# Side-chain recognition between a nanobody and limonene-1,2-epoxide hydrolase

The target, limonene-1,2-epoxide hydrolase from Acidimicrobiia: MVRPMGSDQDSERLVRDFCDAFVAHDAEALRPFLADDVVYHNIPMDAVEGVDATIAFLAGFLAMCDKLEFDIRHLVARGDVVLTERVDTFTIGQVVAPLPVMGAFEITGGKISAWRDYFDMAQVTKLFASEGAG

The starting binder, a 115-residue nanobody: QVQLQESGGGLVQPGGSLRLSCAASGSIGFIFKWGWYRQPPGKQREWVATILIFDIPLYADSVKGRFAISRDNAKNTVYLQMNDLKPEDTAVYYCNAQPGTRESWGQGTQVTVSS

Predicted starting complex, target first:
């Protein structure tokens, strides 16, 4: 069976561009990447359904952070599924918190329709507890 | 719209403990941060503690090591455990929640630390 040339590359480019777009620190810049019915799920938390709710969530998260960077360690794209191993580093005041994350993205109509991030919530809490930021 | 209801205030002796609760109801959505503020008698409202996404807590210097903020997402409730209470902790305590860019405030609960 021959897979269409470029479908893996298109999916990879979409997800890489999406992750890079966080540098702008503007949640509305992320909207073009997301399907109207996207489901955004940080697995330790409840899912967020729909593009408006997802953008609102991301806007709140970006407003909390002074800086957010996604470092993709590995990426595998197959058709409309992209898997990433990342270190997401967010800065709040004096605390710089690198968080290992495994992400899964599903793509529909050239847009991200599902985004699931798997990570250990206790690592986040531990990083901030050692600084006692205030 | 999110409605907030505080509880747990009261009269306590110095060195004592109280646990404040604040429950959210209505069209809640996702709440990125909860906060506790207090207004001592005759003074401006001041920040006490915040809990952010991923349960990251932040505290004012005056309460570090004595107060602990926590949340229970299943109950849409934030807590403030106040230990080793001092007379200067006497105030009306208000909870605050920010679902998105708009914030909501509770009506306040009185905490009085007196011997």
């Amino acid at each position: 069976m021959v897979r269409p040339m470029g479908s893996d590359q298109d999916s990879e480019r979409l997800v890489r561009d999406f992750c890079d777009a966080f540098v702008a620190h503007d949640a509305e810049a992320l909207r073009p990447f997301l399907a109207d019915d996207v489901v955004y799920h940080n697995i330790p938390m409840d899912a967020v359904e729909g593009v408006d709710a997802t953008i609102a969530f991301l806007a709140g998260f970006l407003a909390m952070c002074d800086k957010l960077e996604f470092d993709i360690r590995h990426l595998v794209a197959r058709g409309d599924v992209v898997l990433t191993e990342r270190v997401d580093t967010f800065t709040i005041g004096q605390v710089v918190a690198p968080l290992p994350v495994m992400g899964a993205f599903e793509i529909t109509g050239g847009k991200i329709s599902a985004w699931r991030d798997y990570f250990d919530m206790a690592q986040v809490t531990k990083l901030f507890a050692s600084e006692g930021a205030g | 719209q999110v409605q907030l209801q505080e509880s747990g205030g009261g009269l306590v002796q110095p060195g004592g403990s109280l646990r404040l609760s604040c429950a959210a109801s209505g069209s809640i959505g996702f709440i990125f941060k909860w906060g506790w503020y207090r207004q001592p008698p005759g003074k401006q409202r001041e920040w006490v503690a915040t809990i952010l996404i991923f349960d990251i807590p932040l505290y004012a210097d005056s309460v570090k090591g004595r107060f602990a903020i926590s949340r229970d997402n299943a109950k849409n409730t934030v807590y403030l455990q106040m230990n080793d209470l001092k007379p200067e902790d006497t105030a009306v305590y208000y909870c605050n929640a920010q679902p998105g860019t708009r914030e909501s405030w509770g009506q306040g609960t009185q905490v009085t630390v007196s011997s």

The starting site is largely hydrophobic. The binder's CDR1 (F30, F32) and CDR2 (L52, I53, F54, I56) cover target loop residues M45 and F119, a helix bearing F57 to M64, and another bearing M121 to F128. The binder's framework meets the target's C-terminal tail.

All structures and binding effects here are computed rather than measured, and may be mistaken. Each candidate is compared with the parent sequence, the best design up to that point. Numbering is sequential along each chain and follows no antibody scheme.

## 1. R102T

R102T leaves predicted affinity about the same. Neither arginine nor threonine at this CDR3 position keeps steady contact with the target, which probably explains the indifference. The parent sequence stays.

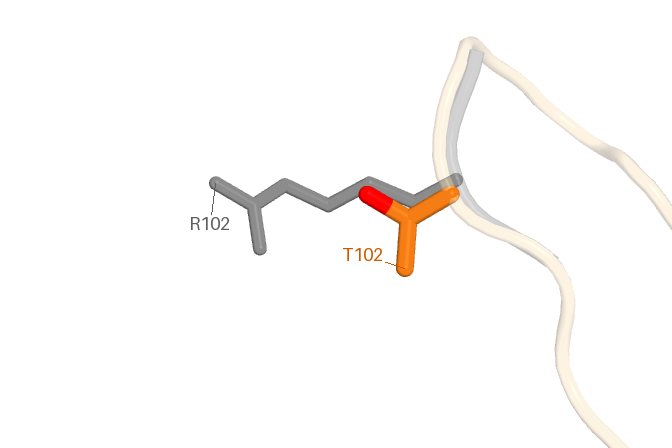
R102T, with the old side chain gray and the new one orange; target residues, blue in these close-ups, are too distant to appear. These views use one predicted model apiece and draw its polar contacts as dashes; the text counts only contacts that most of the models share.

## 2. L58F and Y59D

L58F with Y59D is computed to be roughly neutral and is not kept. Both original CDR2 residues only graze target A133 and G134. The new phenylalanine reaches target F128, while the aspartate has no steady partner. The added aromatic contact brings no evident net gain in this pairing.

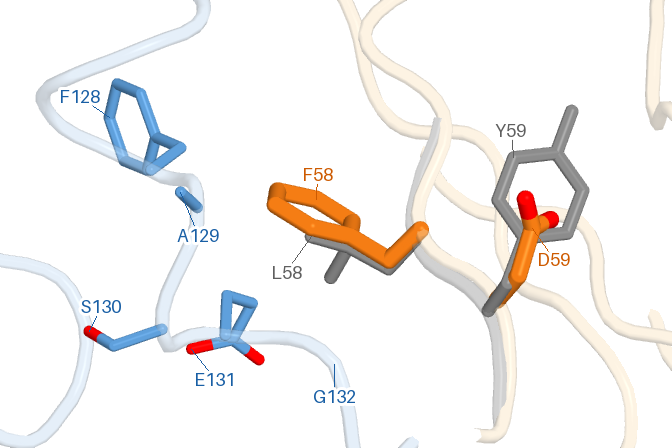
L58F and Y59D beside target residues F128 to G132.

## 3. F32Y

F32Y is disfavored by the calculation. In the parent sequence, this CDR1 ring lies against target F57 and G60, where the absence of a glycine side chain lets it approach the helix closely. The candidate cannot be placed reliably, perhaps because the added hydroxyl finds neither room nor a partner.

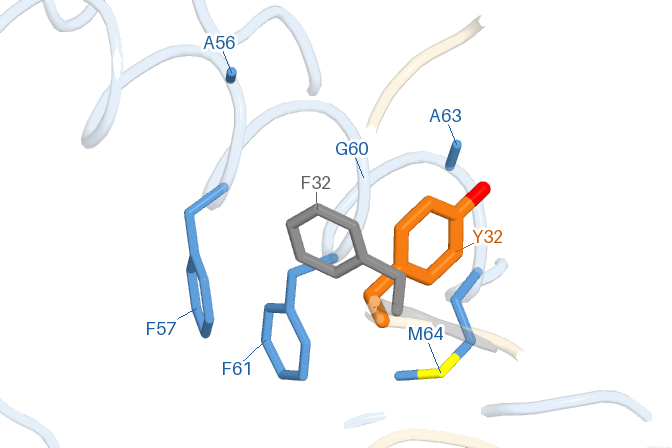
F32Y near target F57, G60, F61 and M64.

## 4. L52V and F54L

With L52V and F54L, predicted affinity falls. Binder L52 had rested on target M64, and F54 among target M45, F90, F119, M121 and V124. Both CDR2 side chains shrink and the binding geometry becomes uncertain, but the pair does not reveal which mutation is responsible.

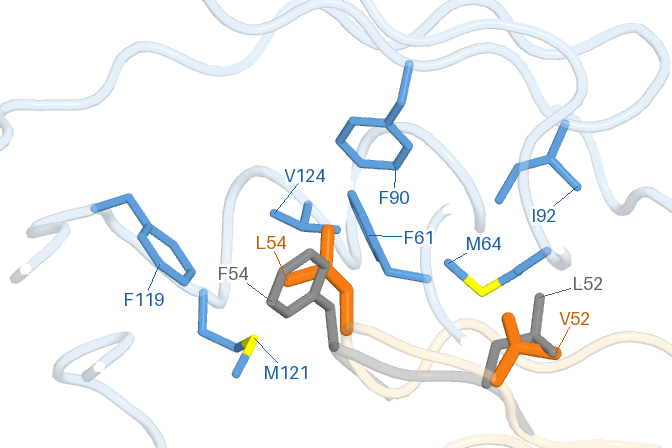
L52V and F54L with target M64, F90, I92, F119 and M121.

## 5. F54N

F54N is computed to be unfavorable, and no dependable model of the complex emerges. The parent's hydrogen bond to target T125 uses the backbone, which asparagine also has. The likelier difficulty is a small polar amide among methionines and aromatic rings, which offer little compensation for stripping away its water.

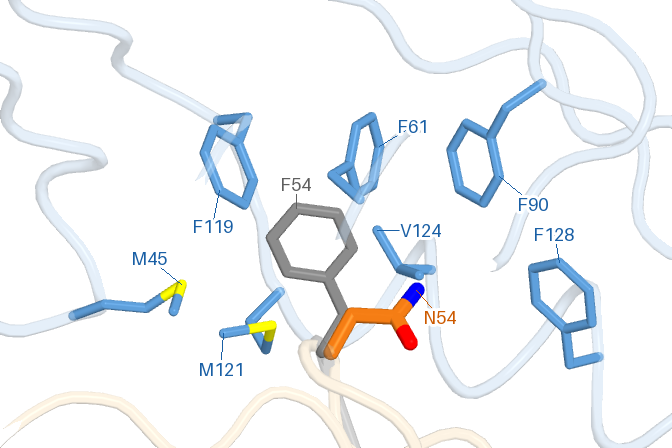
F54N amid target M45, F90, F119, M121 and V124.

## 6. I53L and I56Y

The calculation disfavors I53L with I56Y. In the parent's CDR2, I53 fits against target M45, F57, F61 and M64, and I56 against target V124 and F128. The candidate's placement is unresolved; altered branching at 53 or extra bulk at 56 could be the cause.

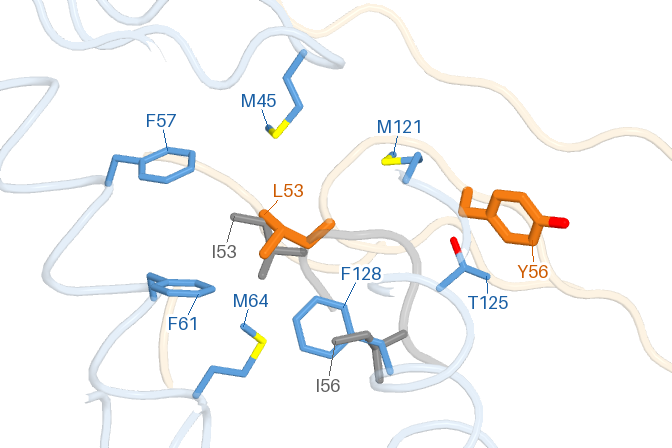
I53L and I56Y with target M45, F57, F61, M64 and F128.

## 7. L52F

Predicted affinity falls with L52F. The leucine packs against target M64, whereas the candidate has no well-defined bound position. A rigid ring may fit this space poorly despite being hydrophobic. The starting design remains the parent sequence.

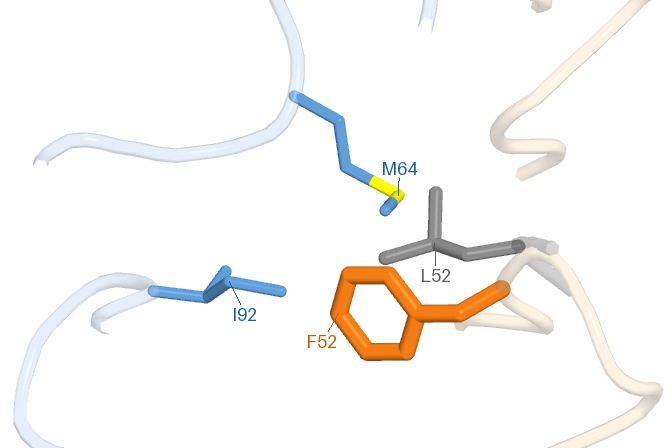
L52F beside target M64 and I92.

## 8. Q98L

Q98L is favored by the calculation and enters the parent sequence. Glutamine at this CDR3 position had no steady contact, but leucine settles on target A63 and M64. Binder F32 also gains M64, and binder T101 gains A63. A nonpolar side chain appears to extend the packing along this helix.

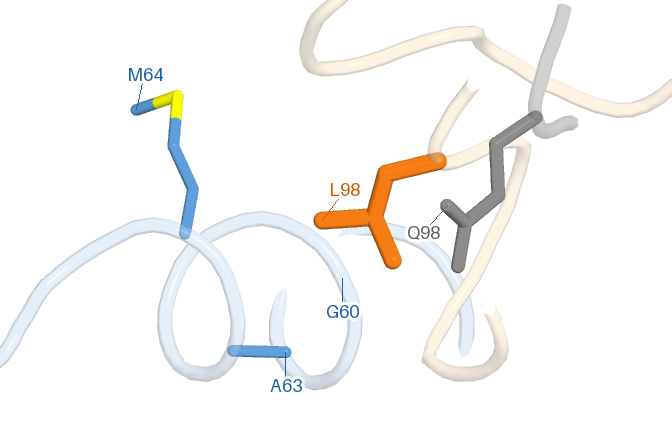
Q98L against target G60, A63 and M64.

## 9. L98V and G100F

L98V with G100F is computed to be strongly unfavorable, and the arrangement of the complex is left in doubt. Valine may be too short to reach target A63 and M64 as leucine does. Alternatively, binder G100, which only brushes target G60 and A63, may leave no room for a ring.

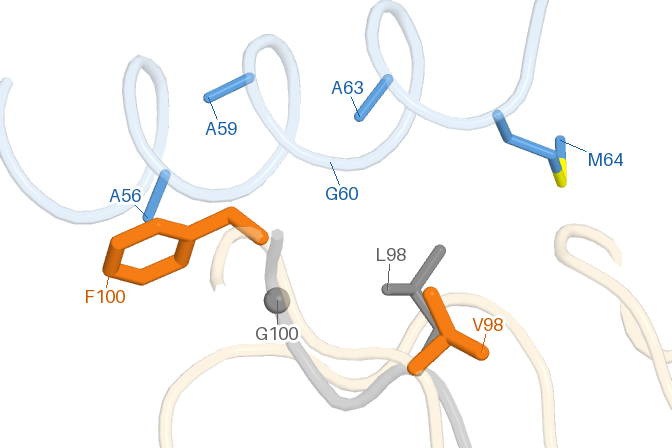
L98V and G100F along target A59, G60, A63 and M64.

## 10. L58F and L98E

With L58F and L98E, predicted affinity falls steeply and no trustworthy pose is found. Binder L58 had touched target A133, and L98 target A63 and M64. Since L58F was tolerated in candidate 2, suspicion rests on placing a carboxylate against the nonpolar helix face, although the backgrounds differ.

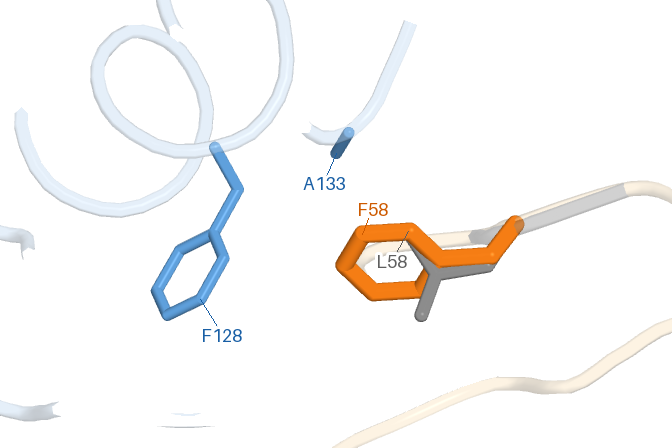
L58F near target F128 and A133.

## 11. F32V

F32V is disfavored by the calculation and rejected. The parent's ring now spans target F57, G60, F61 and M64. The candidate docks ambiguously, plausibly because valine is too small to cover that surface.

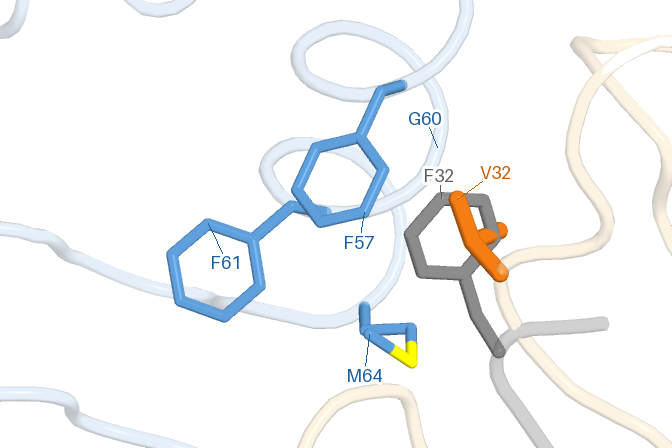
F32V facing target F57, G60, F61 and M64.

## 12. F54L and L58W

F54L with L58W is strongly favored by the calculation, and both are carried forward. Binder position 54 keeps target F119 and M121 and trades F61 for P44 and M45. At binder position 58, leucine touched only target A133; tryptophan packs on strand residues I92 and V95 and on F128, and hydrogen-bonds to the E131 backbone. Binder I56 and D61 also gain target M121 and G132, respectively.

Tryptophan's broad ring and hydrogen-bond donor are an attractive explanation, but neither mutation is tested alone. F54L also appeared in candidate 4, so its partner or background evidently matters.

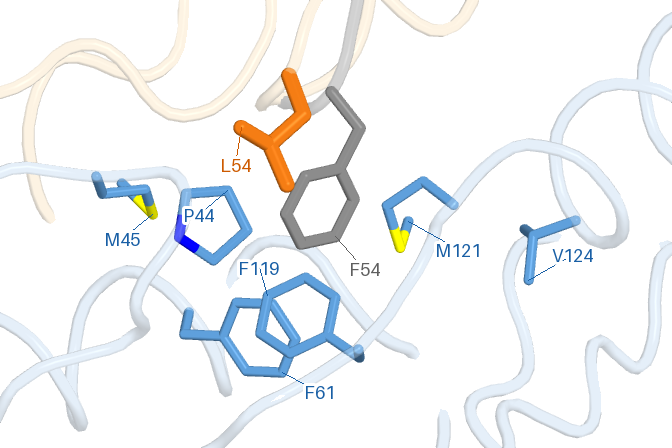
F54L among target P44, M45, F61, F119 and M121.

## 13. W34M and Y59N

Predicted affinity rises with W34M and Y59N, and both join the parent sequence. Binder position 34, in CDR1, has no steady contact before or after, and position 59 still only skims the target's tail. Binder K64 gains a hydrogen bond to the backbone of target S130, but the mutated residues' own contacts do not explain the result.

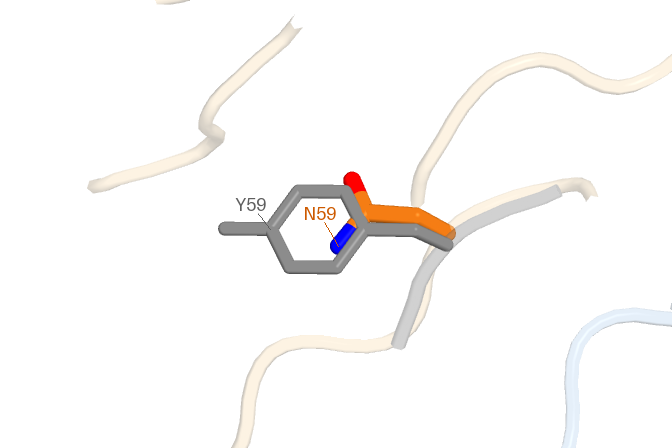
Y59N, with no target residue near enough to be drawn.

## 14. L54V

L54V is computed to be highly unfavorable. Valine retains target M45 and M121 but loses P44 and F119. Binder F30 also loses target M45, and binder I53 loses F61 and M64. The shorter side chain seems to underfill the site and loosen its neighbors, so leucine stays.

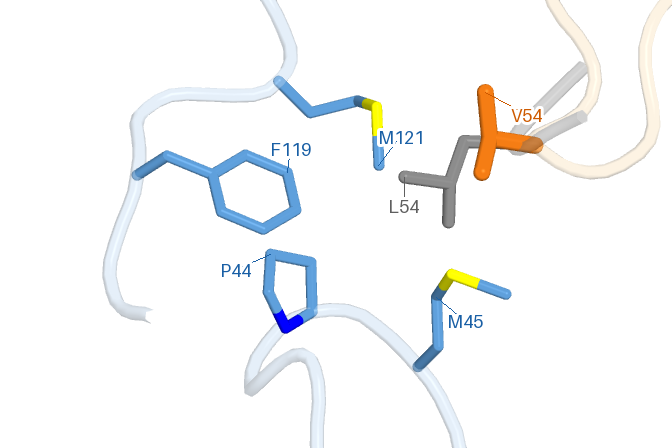
L54V with target P44, M45, F119 and M121.

## 15. F30Q and P99A

The calculation favors F30Q with P99A, giving a new parent sequence. Glutamine keeps the contact with target F57 but gives up M45, while binder I53 exchanges target F61 for F57. Position 99 in CDR3 has no steady contact in either form. These shifts offer no clear explanation, though removing proline could relax the loop.

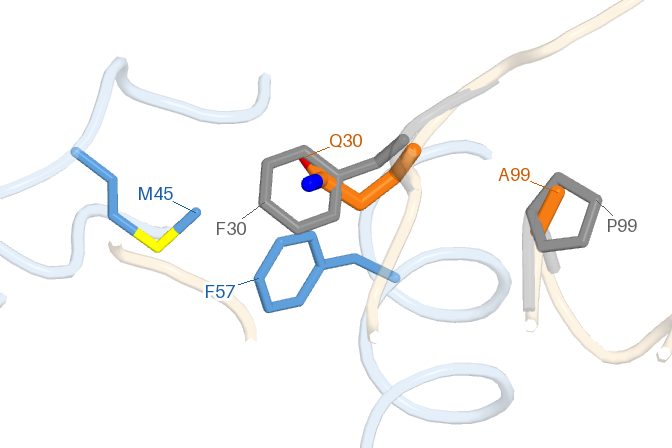
F30Q and P99A, shown with target M45 and F57.

## 16. Q30G and W58L

Predicted affinity falls sharply with Q30G and W58L, which are discarded. Glycine loses target F57. Leucine keeps only target F128, giving up I92, V95, G134 and the hydrogen bond to E131. Binder W47, L52 and L54 also lose contacts. This supports a role for W58, although Q30G may share the cost.

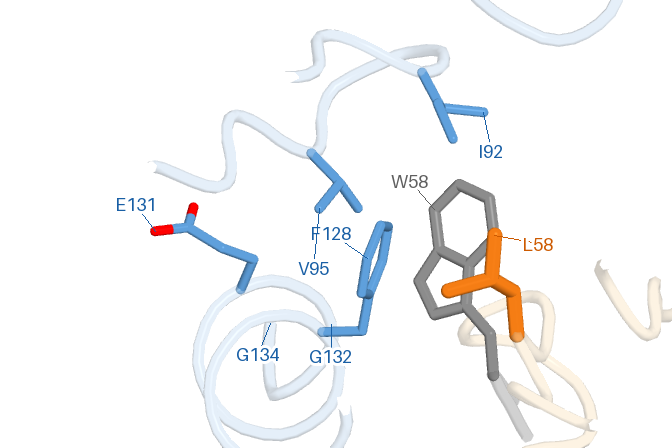
W58L beside target I92, V95, F128 and E131.

## 17. F32L and I56V

F32L with I56V is strongly disfavored by the calculation, and the binding mode is uncertain. Both mutations trim packed side chains: F32 on target F57, G60, F61 and M64, and I56 on target M121, V124 and F128. Either could leave a gap, and the first echoes F32V.

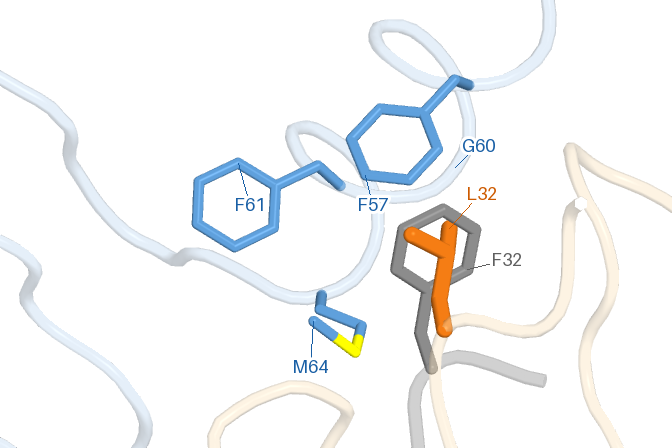
F32L facing target F57, G60, F61 and M64.

## 18. F32E

F32E is computed to be very unfavorable and yields no credible pose. It substitutes a charge for the ring covering target F57, G60, F61 and M64, a surface with no positive side chain to balance it. The parent sequence is unchanged.

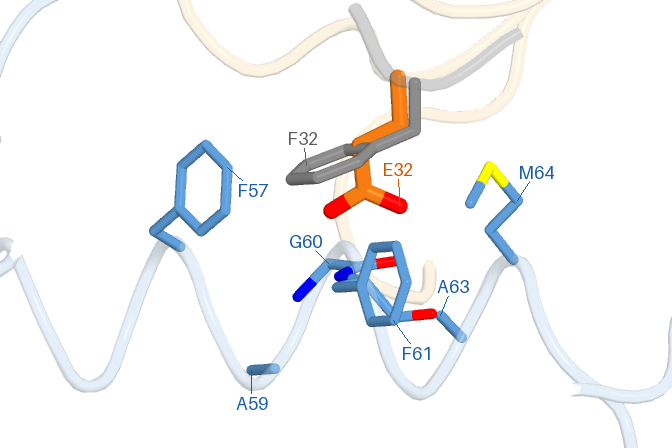
F32E near target F57, G60, F61 and M64.

## What the target asks of a binder

The best design is candidate 15: QVQLQESGGGLVQPGGSLRLSCAASGSIGQIFKMGWYRQPPGKQREWVATILILDIPWNADSVKGRFAISRDNAKNTVYLQMNDLKPEDTAVYYCNALAGTRESWGQGTQVTVSS

It carries F30Q, W34M, F54L, L58W, Y59N, Q98L and P99A. Its interface is modelled with confidence, and its predicted affinity is far above that of the starting design.

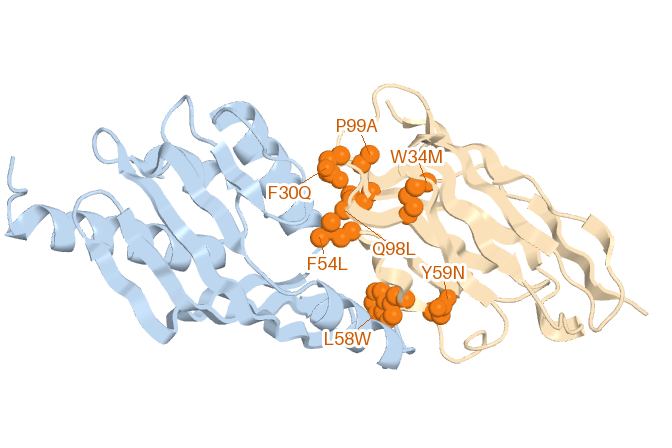
The final complex, with the target pale blue, the binder pale orange and side chains that differ from the start as orange spheres.

The predictions favor closely fitted hydrophobic side chains in three areas. Against the target's F57 to M64 helix, they favor phenylalanine at binder position 32 and leucine at 98, alongside I53. Against target P44, M45, F119 and M121, they favor leucine over valine at 54. Around target I92, V95 and F128, the best design uses tryptophan at 58, which also bonds to the tail's backbone, with L52 and I56 packing nearby. Polar residues are accommodated at binder positions 30 and 59.

The calculations argue against a hydroxyl, a charge or a smaller side chain at 32, a polar amide or valine at 54, and phenylalanine at 52. With less certainty, because the mutations came in pairs, they also discourage charge at 98, bulk at 100, reshaping 53 or 56, and shrinking 58.